Working through nanobody variants against a bacterial spike base protein (RCAP_Rcc01079 family)

The target here is a spike base protein of the RCAP_Rcc01079 family, from bacteria; the sequence used may be only one domain of it. The binder is a nanobody of 114 residues. Every structure and every binding outcome below was computed, not measured, so read each effect as a prediction from a model.

Target sequence: MAASRKPVTDSANATAPASGFAAITPHDSTDLTYVTRGVYVGGAGNIVAVDERNNPVTFTGVTAGTVLPIRVRRINSTSTTATSLVALW

Starting nanobody: QVQLQESGGGLVQAGGSLRLSCAASGSDISGDVAGWYRQAPGKQREFVAISQLELEIYAGSVKGRFTISRDNAKNTVYLQMNSLEPEDTAVYYCNVLDDDDNYWGQGTQVTVSA

Numbering runs straight along each chain as shown, so it won't match the usual antibody schemes. The starting design sits on the target in three patches. Its framework residues Y37, Q44, R45 and F47 lie along target residues P56 to F59, with backbone hydrogen bonds from R45 and F47 to T58. Greasy side chains from CDR1 and CDR2 (V33, I50, L55) gather on target P69, while I57 rests against target T66 and L68. CDR3 is rich in aspartate and reaches target R71, N13 and A14. Each variant is compared with the reference, meaning the best design at that point, and a replacement is carried forward only if it becomes part of a new reference.

The first variant paired V33E in CDR1 with D100P in CDR3. V33E+D100P appears to impair predicted binding to the target severely. V33 had packed on target P69, while D100 only grazed R71. The model could not place either new side chain reliably. Putting a charged side chain where a greasy one met proline is a likely problem, but the pair doesn't show which replacement did the damage. The reference stayed the same.

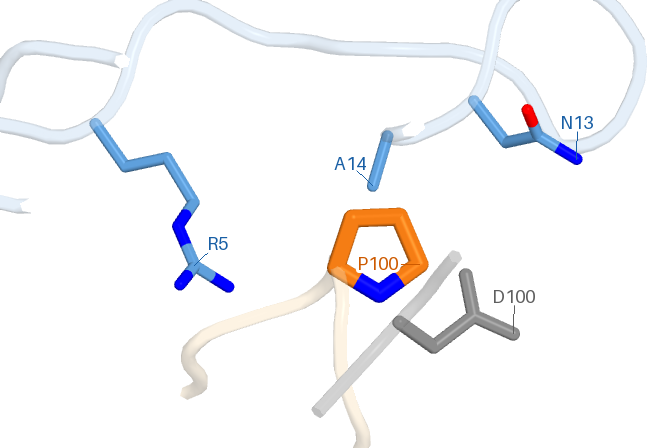
Close-up of D100P with target residues R5, N13 and A14; the old side chain is gray, the new one orange and the target blue. Throughout, dashed lines are the polar contacts of just the one model drawn; a bond that most other predictions lack is treated as absent in the text.

Next came D99N+D101G, both in CDR3. Our model suggests that D99N+D101G strongly hinders recognition of the target. In the reference, the D99 side chain packed on target N13 and hydrogen-bonded to the backbone of A14, and the backbones of D99 and D101 both bonded to R71. None of this could be read with confidence afterward. Glycine may have made the loop too flexible, though the two effects can't be separated. The reference was kept.

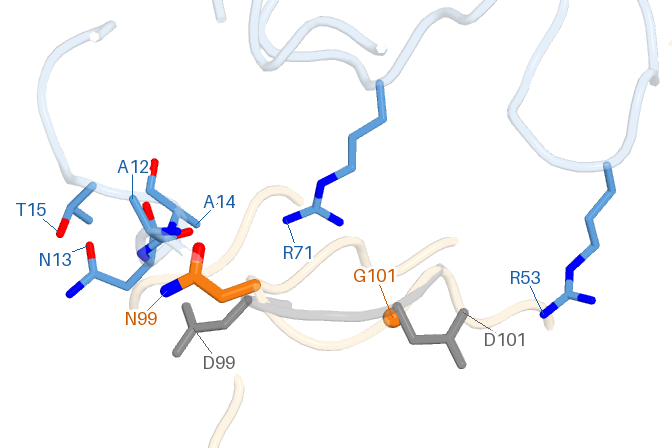
Close-up of D99N and D101G, laid onto the earlier design's pose, with target residues A12, N13, A14, T15, R53 and R71.

The next variant, L97E+D100I, also changed CDR3. When L97E+D100I is introduced, the modelled complex with the target is much weaker. L97 had lightly touched target P69, I70 and R71, and D100 had brushed R71; neither new side chain got a dependable position. A charged glutamate is probably a poor swap for leucine beside P69 and I70, but D100I may share the blame. The reference didn't change.

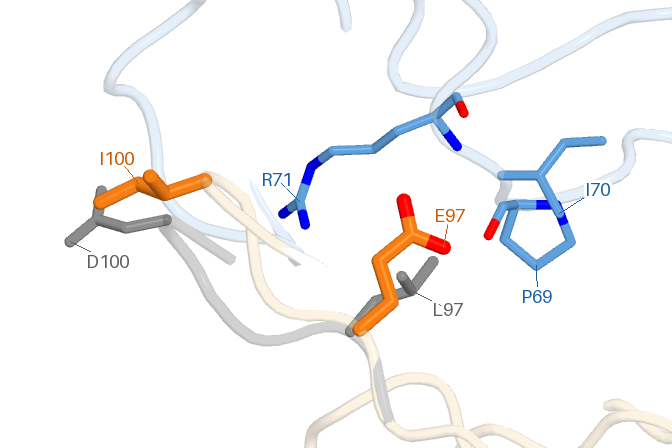
Close-up of L97E and D100I, laid onto the earlier design's pose, with target residues P69, I70 and R71.

L97M+N102L kept to the same loop. Following L97M+N102L, this binder is predicted to bind the target about as tightly as the reference. M97 packed on target I70 and R71. L102, replacing an asparagine that had only skimmed D51, packed on D51, E52 and R53 and made a backbone hydrogen bond to R53. Elsewhere, G60 lost its backbone bond to T60. The added contacts may simply have offset that loss. The pair was not carried forward.

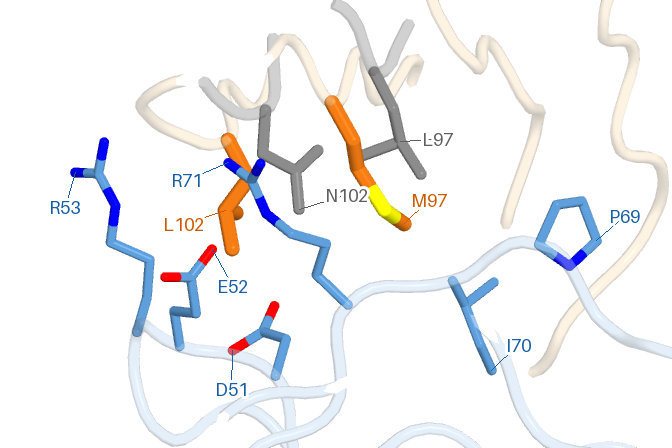
Close-up of N102L and L97M with target residues D51, E52, R53, P69, I70 and R71.

I57L was a single replacement in CDR2. I57L appears to impair predicted binding to the target. I57 had packed on target T66 and L68, and the model gave L57 no trustworthy placement. Leucine is as greasy as isoleucine and the same size, so the contacts offer no firm reason; the different shape is only a guess. I57 stayed in the reference.

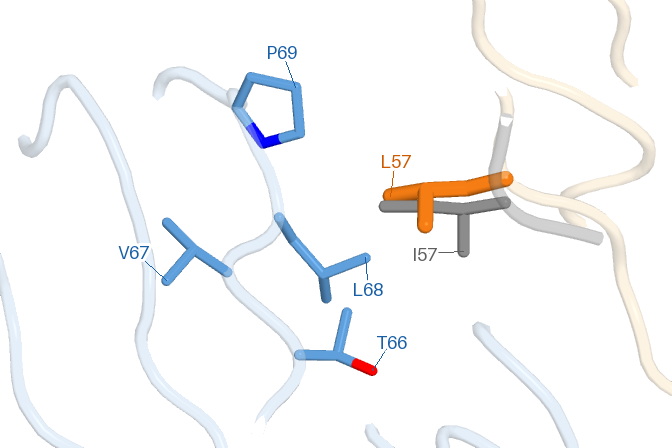
Close-up of I57L with target residues T66, V67, L68 and P69.

D101L returned to CDR3. Our model suggests that D101L does not noticeably affect recognition of the target. D101 had offered a backbone hydrogen bond to target R71, and L101 made no steady contact. Meanwhile neighboring D100 formed a salt bridge and a backbone bond with R71, although D99 lost its packing on N13 and its own backbone bond to R71. The new pairing of opposite charges may have compensated for what was lost. The reference kept D101.

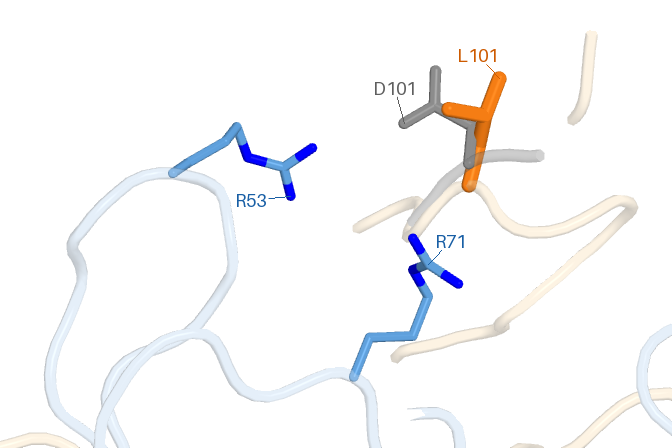
Close-up of D101L with target residues R53 and R71.

L97Y+D99H changed two CDR3 positions together. When L97Y+D99H is introduced, the modelled complex with the target is weaker. The reference had L97 lightly against target P69, I70 and R71, and D99 on N13, A14 and R71. Neither new side chain could be located with confidence. Nothing in the contacts says whether Y97, H99 or the combination was at fault. The reference stood.

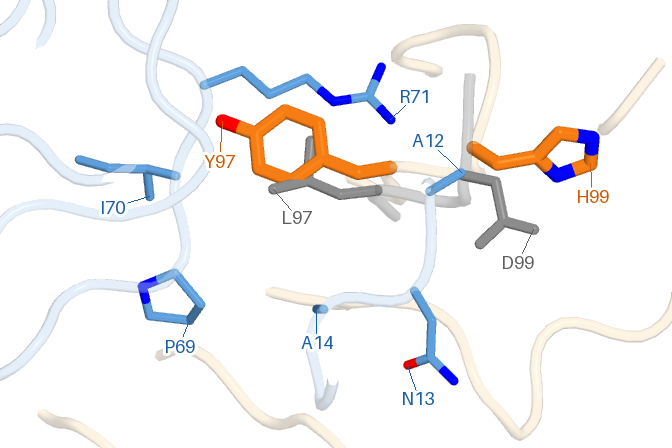
Close-up of D99H and L97Y with target residues A12, N13, A14, P69, I70 and R71.

I50Y moved to CDR2. Following I50Y, this binder is predicted to bind the target far less tightly. I50 had packed on target P69, and Y50 had no reliable position in the model. Tyrosine is larger and carries a polar hydroxyl, so it may not fit the small greasy space that I50 filled. I50 was retained.

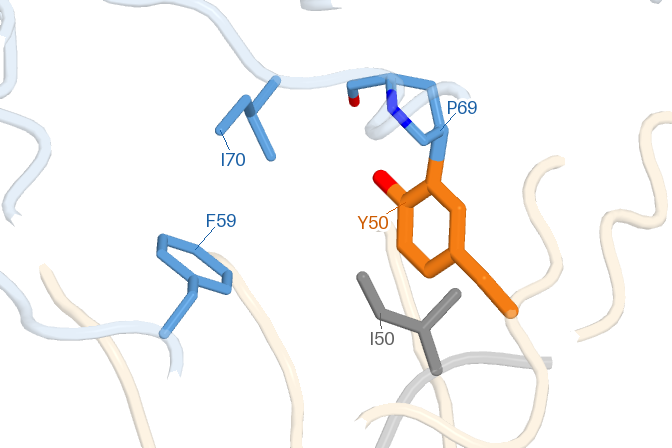
Close-up of I50Y with target residues F59, P69 and I70.

I57N put a polar side chain at a CDR2 position already seen. I57N appears to impair predicted binding to the target severely. The isoleucine's packing on target T66 and L68 was no longer supported by a confident model. Asparagine is smaller and polar, and so probably a poor partner for L68. The reference was unchanged.

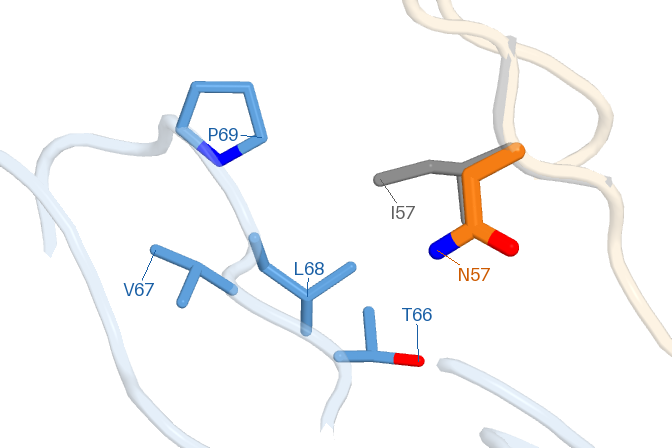
Close-up of I57N, laid onto the earlier design's pose, with target residues T66, V67, L68 and P69.

D98Q+N102W was another CDR3 pair. Our model suggests that D98Q+N102W strongly hinders recognition of the target. D98 had made a backbone hydrogen bond to target R71, and N102 had only a slight touch on D51. Both replacements came out with uncertain positions. That backbone bond doesn't depend directly on the aspartate side chain, so the contacts don't explain the size of the loss. Neither was kept.

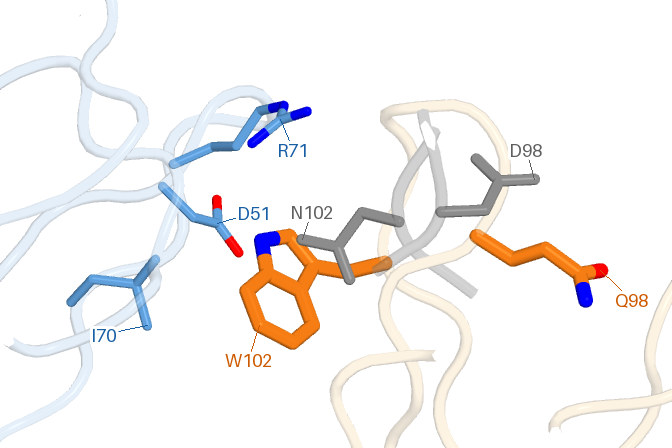
Close-up of N102W and D98Q with target residues D51, I70 and R71.

L97H tested position 97 alone. When L97H is introduced, the modelled complex with the target is about the same. H97 packed on target I70 and R71, and its side chain hydrogen-bonded to the backbone of P69, where L97 had made only light contact. Histidine is less greasy than leucine, which may have cancelled the benefit of the new bond. L97 remained in the reference.

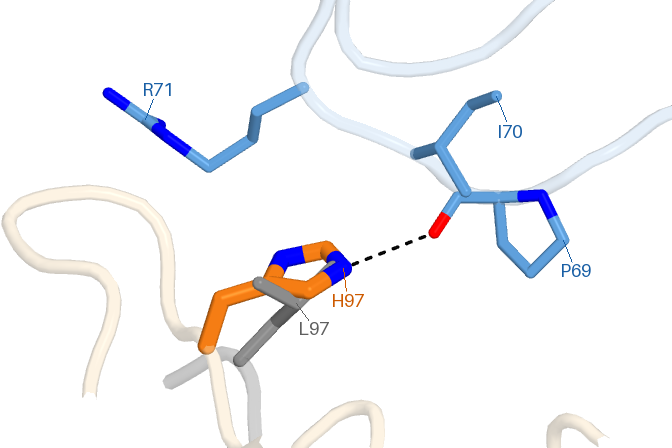
Close-up of L97H with target residues P69, I70 and R71.

D99L likewise isolated one CDR3 position. Following D99L, this binder is predicted to bind the target about as tightly as the reference. L99 still packed on target N13 and kept the backbone hydrogen bond to R71. It lost the side-chain bond to the backbone of A14, as expected for a side chain with no polar group. The contacts that survived may have been enough. D99 was kept.

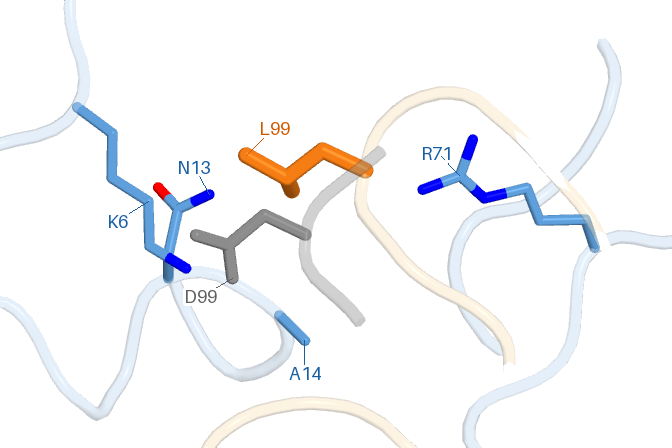
Close-up of D99L with target residues K6, N13, A14 and R71.

D32Y was a CDR1 replacement. D32Y appears to improve predicted binding to the target. Neither D32 nor Y32 made a steady contact with the target, so the interface doesn't explain the gain. Y32 was carried forward, and the D32Y design became the new reference.

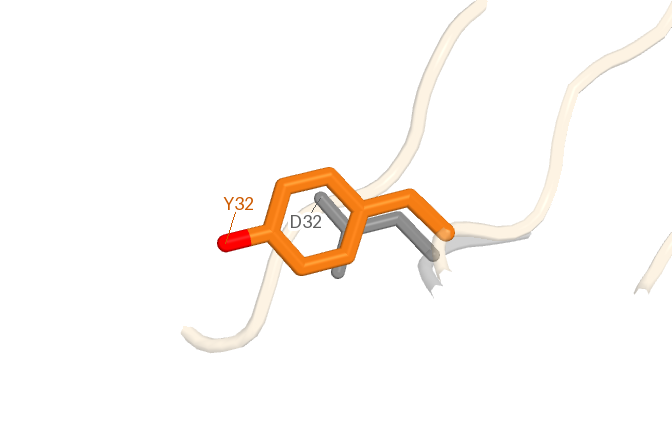
Close-up of D32Y, with no target residue close enough to be drawn.

V33L, next door in CDR1, was made on that reference. Our model suggests that V33L strongly hinders recognition of the target. V33 had packed on target P69, and L33 could not be placed with confidence. Leucine is just as greasy but larger, so the space may be too tight for it. V33 stayed.

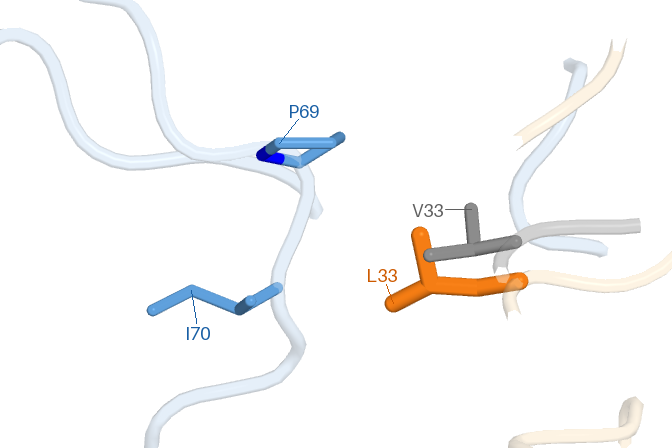
Close-up of V33L with target residues P69 and I70.

I57Q came back to the CDR2 isoleucine. When I57Q is introduced, the modelled complex with the target is much weaker. I57's packing on target T66 and L68 gave way to a side chain of uncertain position. Glutamine's polar end is probably unwelcome against L68. The reference still held I57.

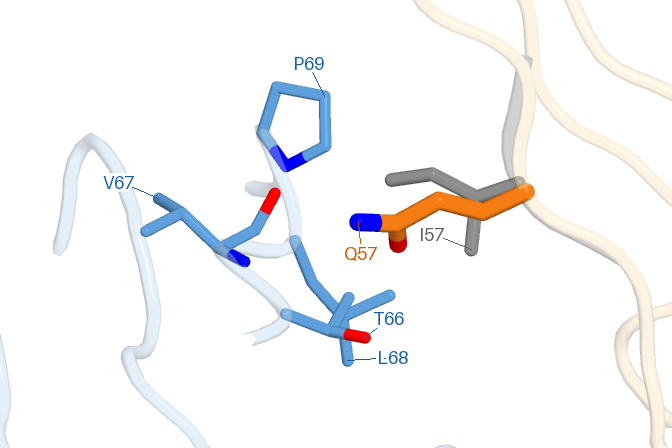
Close-up of I57Q, laid onto the earlier design's pose, with target residues T66, V67, L68 and P69.

Q52Y+N102Y joined a CDR2 replacement to one in CDR3. Following Q52Y+N102Y, this binder is predicted to bind the target more tightly. Q52 had barely met target T15 and P69, whereas Y52 packed on P69. N102 had just reached R53, whereas Y102 packed on R71 and its side chain hydrogen-bonded to the R71 backbone. L97 also came to pack on R71, while D98 and D101 lost their backbone bonds to it and Y37 lost F59. The broad aromatic rings may have supplied more contact, but the pair can't divide the credit. Both tyrosines entered the new reference.

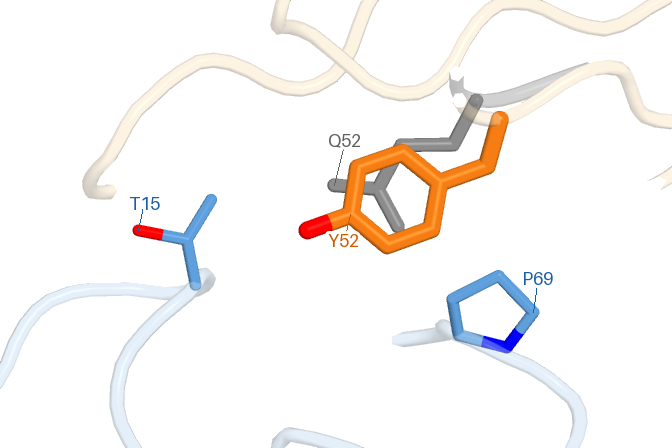
Close-up of Q52Y with target residues T15 and P69.

L97W was made on that design. L97W appears to improve predicted binding to the target. L97 had packed only on target R71. W97 packed on A14, R37, P69, I70 and R71, and its side chain hydrogen-bonded to the backbone of P69. Y37 regained F59, and Y102 shifted its hydrogen bond from the R71 backbone to D51. I57 lost T66, and G60 lost its bond to T60. Tryptophan's large aromatic surface probably accounts for much of the added contact. W97 was carried into the new reference.

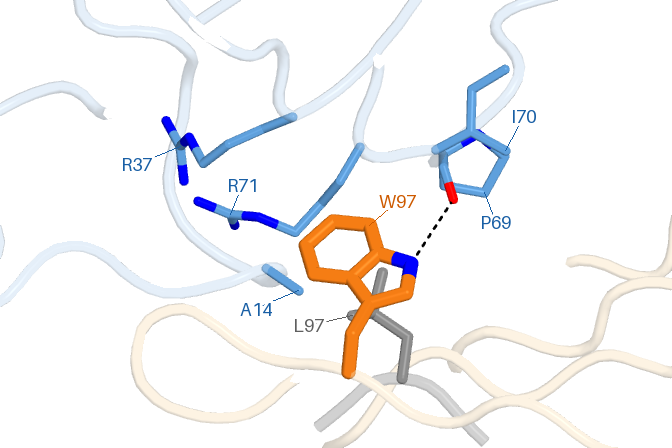
Close-up of L97W with target residues A14, R37, P69, I70 and R71.

I57L+D99I was built on the W97 design. Our model suggests that I57L+D99I strongly hinders recognition of the target. I57 had packed on target L68. D99 had packed on A12 and N13, with a side-chain bond to the N13 backbone and a backbone bond to R5. Neither new side chain was confidently placed. I57L alone had already looked unfavorable in an earlier reference, but how much D99I added is unclear. The reference was left as it was.

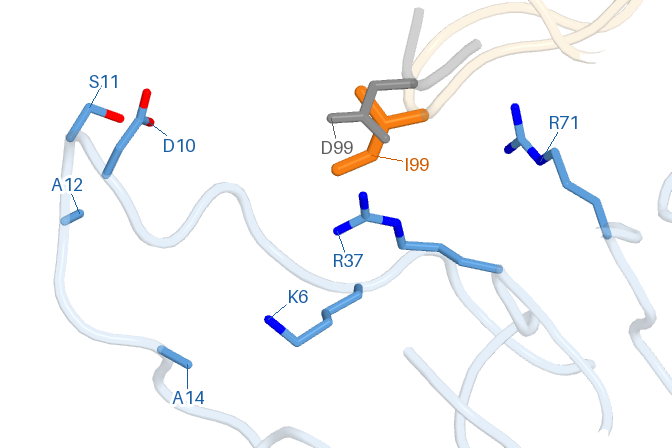
Close-up of D99I with target residues K6, D10, S11, A12, A14, R37 and R71.

The overall best was therefore the design carrying D32Y, Q52Y, L97W and N102Y, predicted to bind far better than the starting nanobody.

Best design: QVQLQESGGGLVQAGGSLRLSCAASGSDISGYVAGWYRQAPGKQREFVAISYLELEIYAGSVKGRFTISRDNAKNTVYLQMNSLEPEDTAVYYCNVWDDDDYYWGQGTQVTVSA

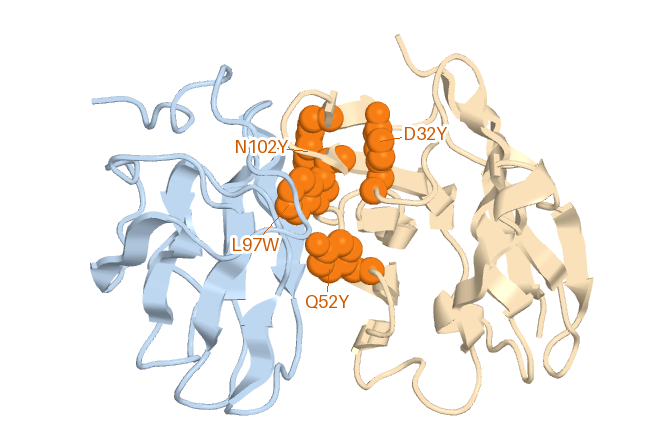
The whole final complex, with the target pale blue, the binder pale orange and the side chains that differ from the start shown as orange spheres.

So what does this target seem to want? The predictions favor a compact greasy patch from CDR1 and CDR2. Keep V33 and I50 on target P69, and I57 on L68. At 33, even leucine was predicted to be much worse; at 50, avoid tyrosine. At 57, avoid asparagine and glutamine, and don't count on leucine as a safe substitute. L55 also packs on P69 and the framework lines P56 to F59, but neither was tested, so leaving them alone is simply the cautious choice.

Around that patch, large aromatics are favored at selected places. W97 covers target A14 and the P69 to R71 stretch. Methionine (with N102L) and histidine were about neutral there, while glutamate and tyrosine appeared only in losing pairs. Tyrosines at 52 and 102 won together: in the best model Y52 meets A14 and T15, and Y102 spans D51 to R53 and R71. Their separate shares are unknown, and W102 lost alongside D98Q, so not every aromatic is a safe bet. Y32 helped for reasons the contacts don't show.

In the rest of CDR3, the aspartates are not all strictly required: D99L and D101L were each about neutral in the starting background. Still, D99N+D101G and the pairs that changed D98 or D100 all lost, so the predictions favor changing this loop one position at a time.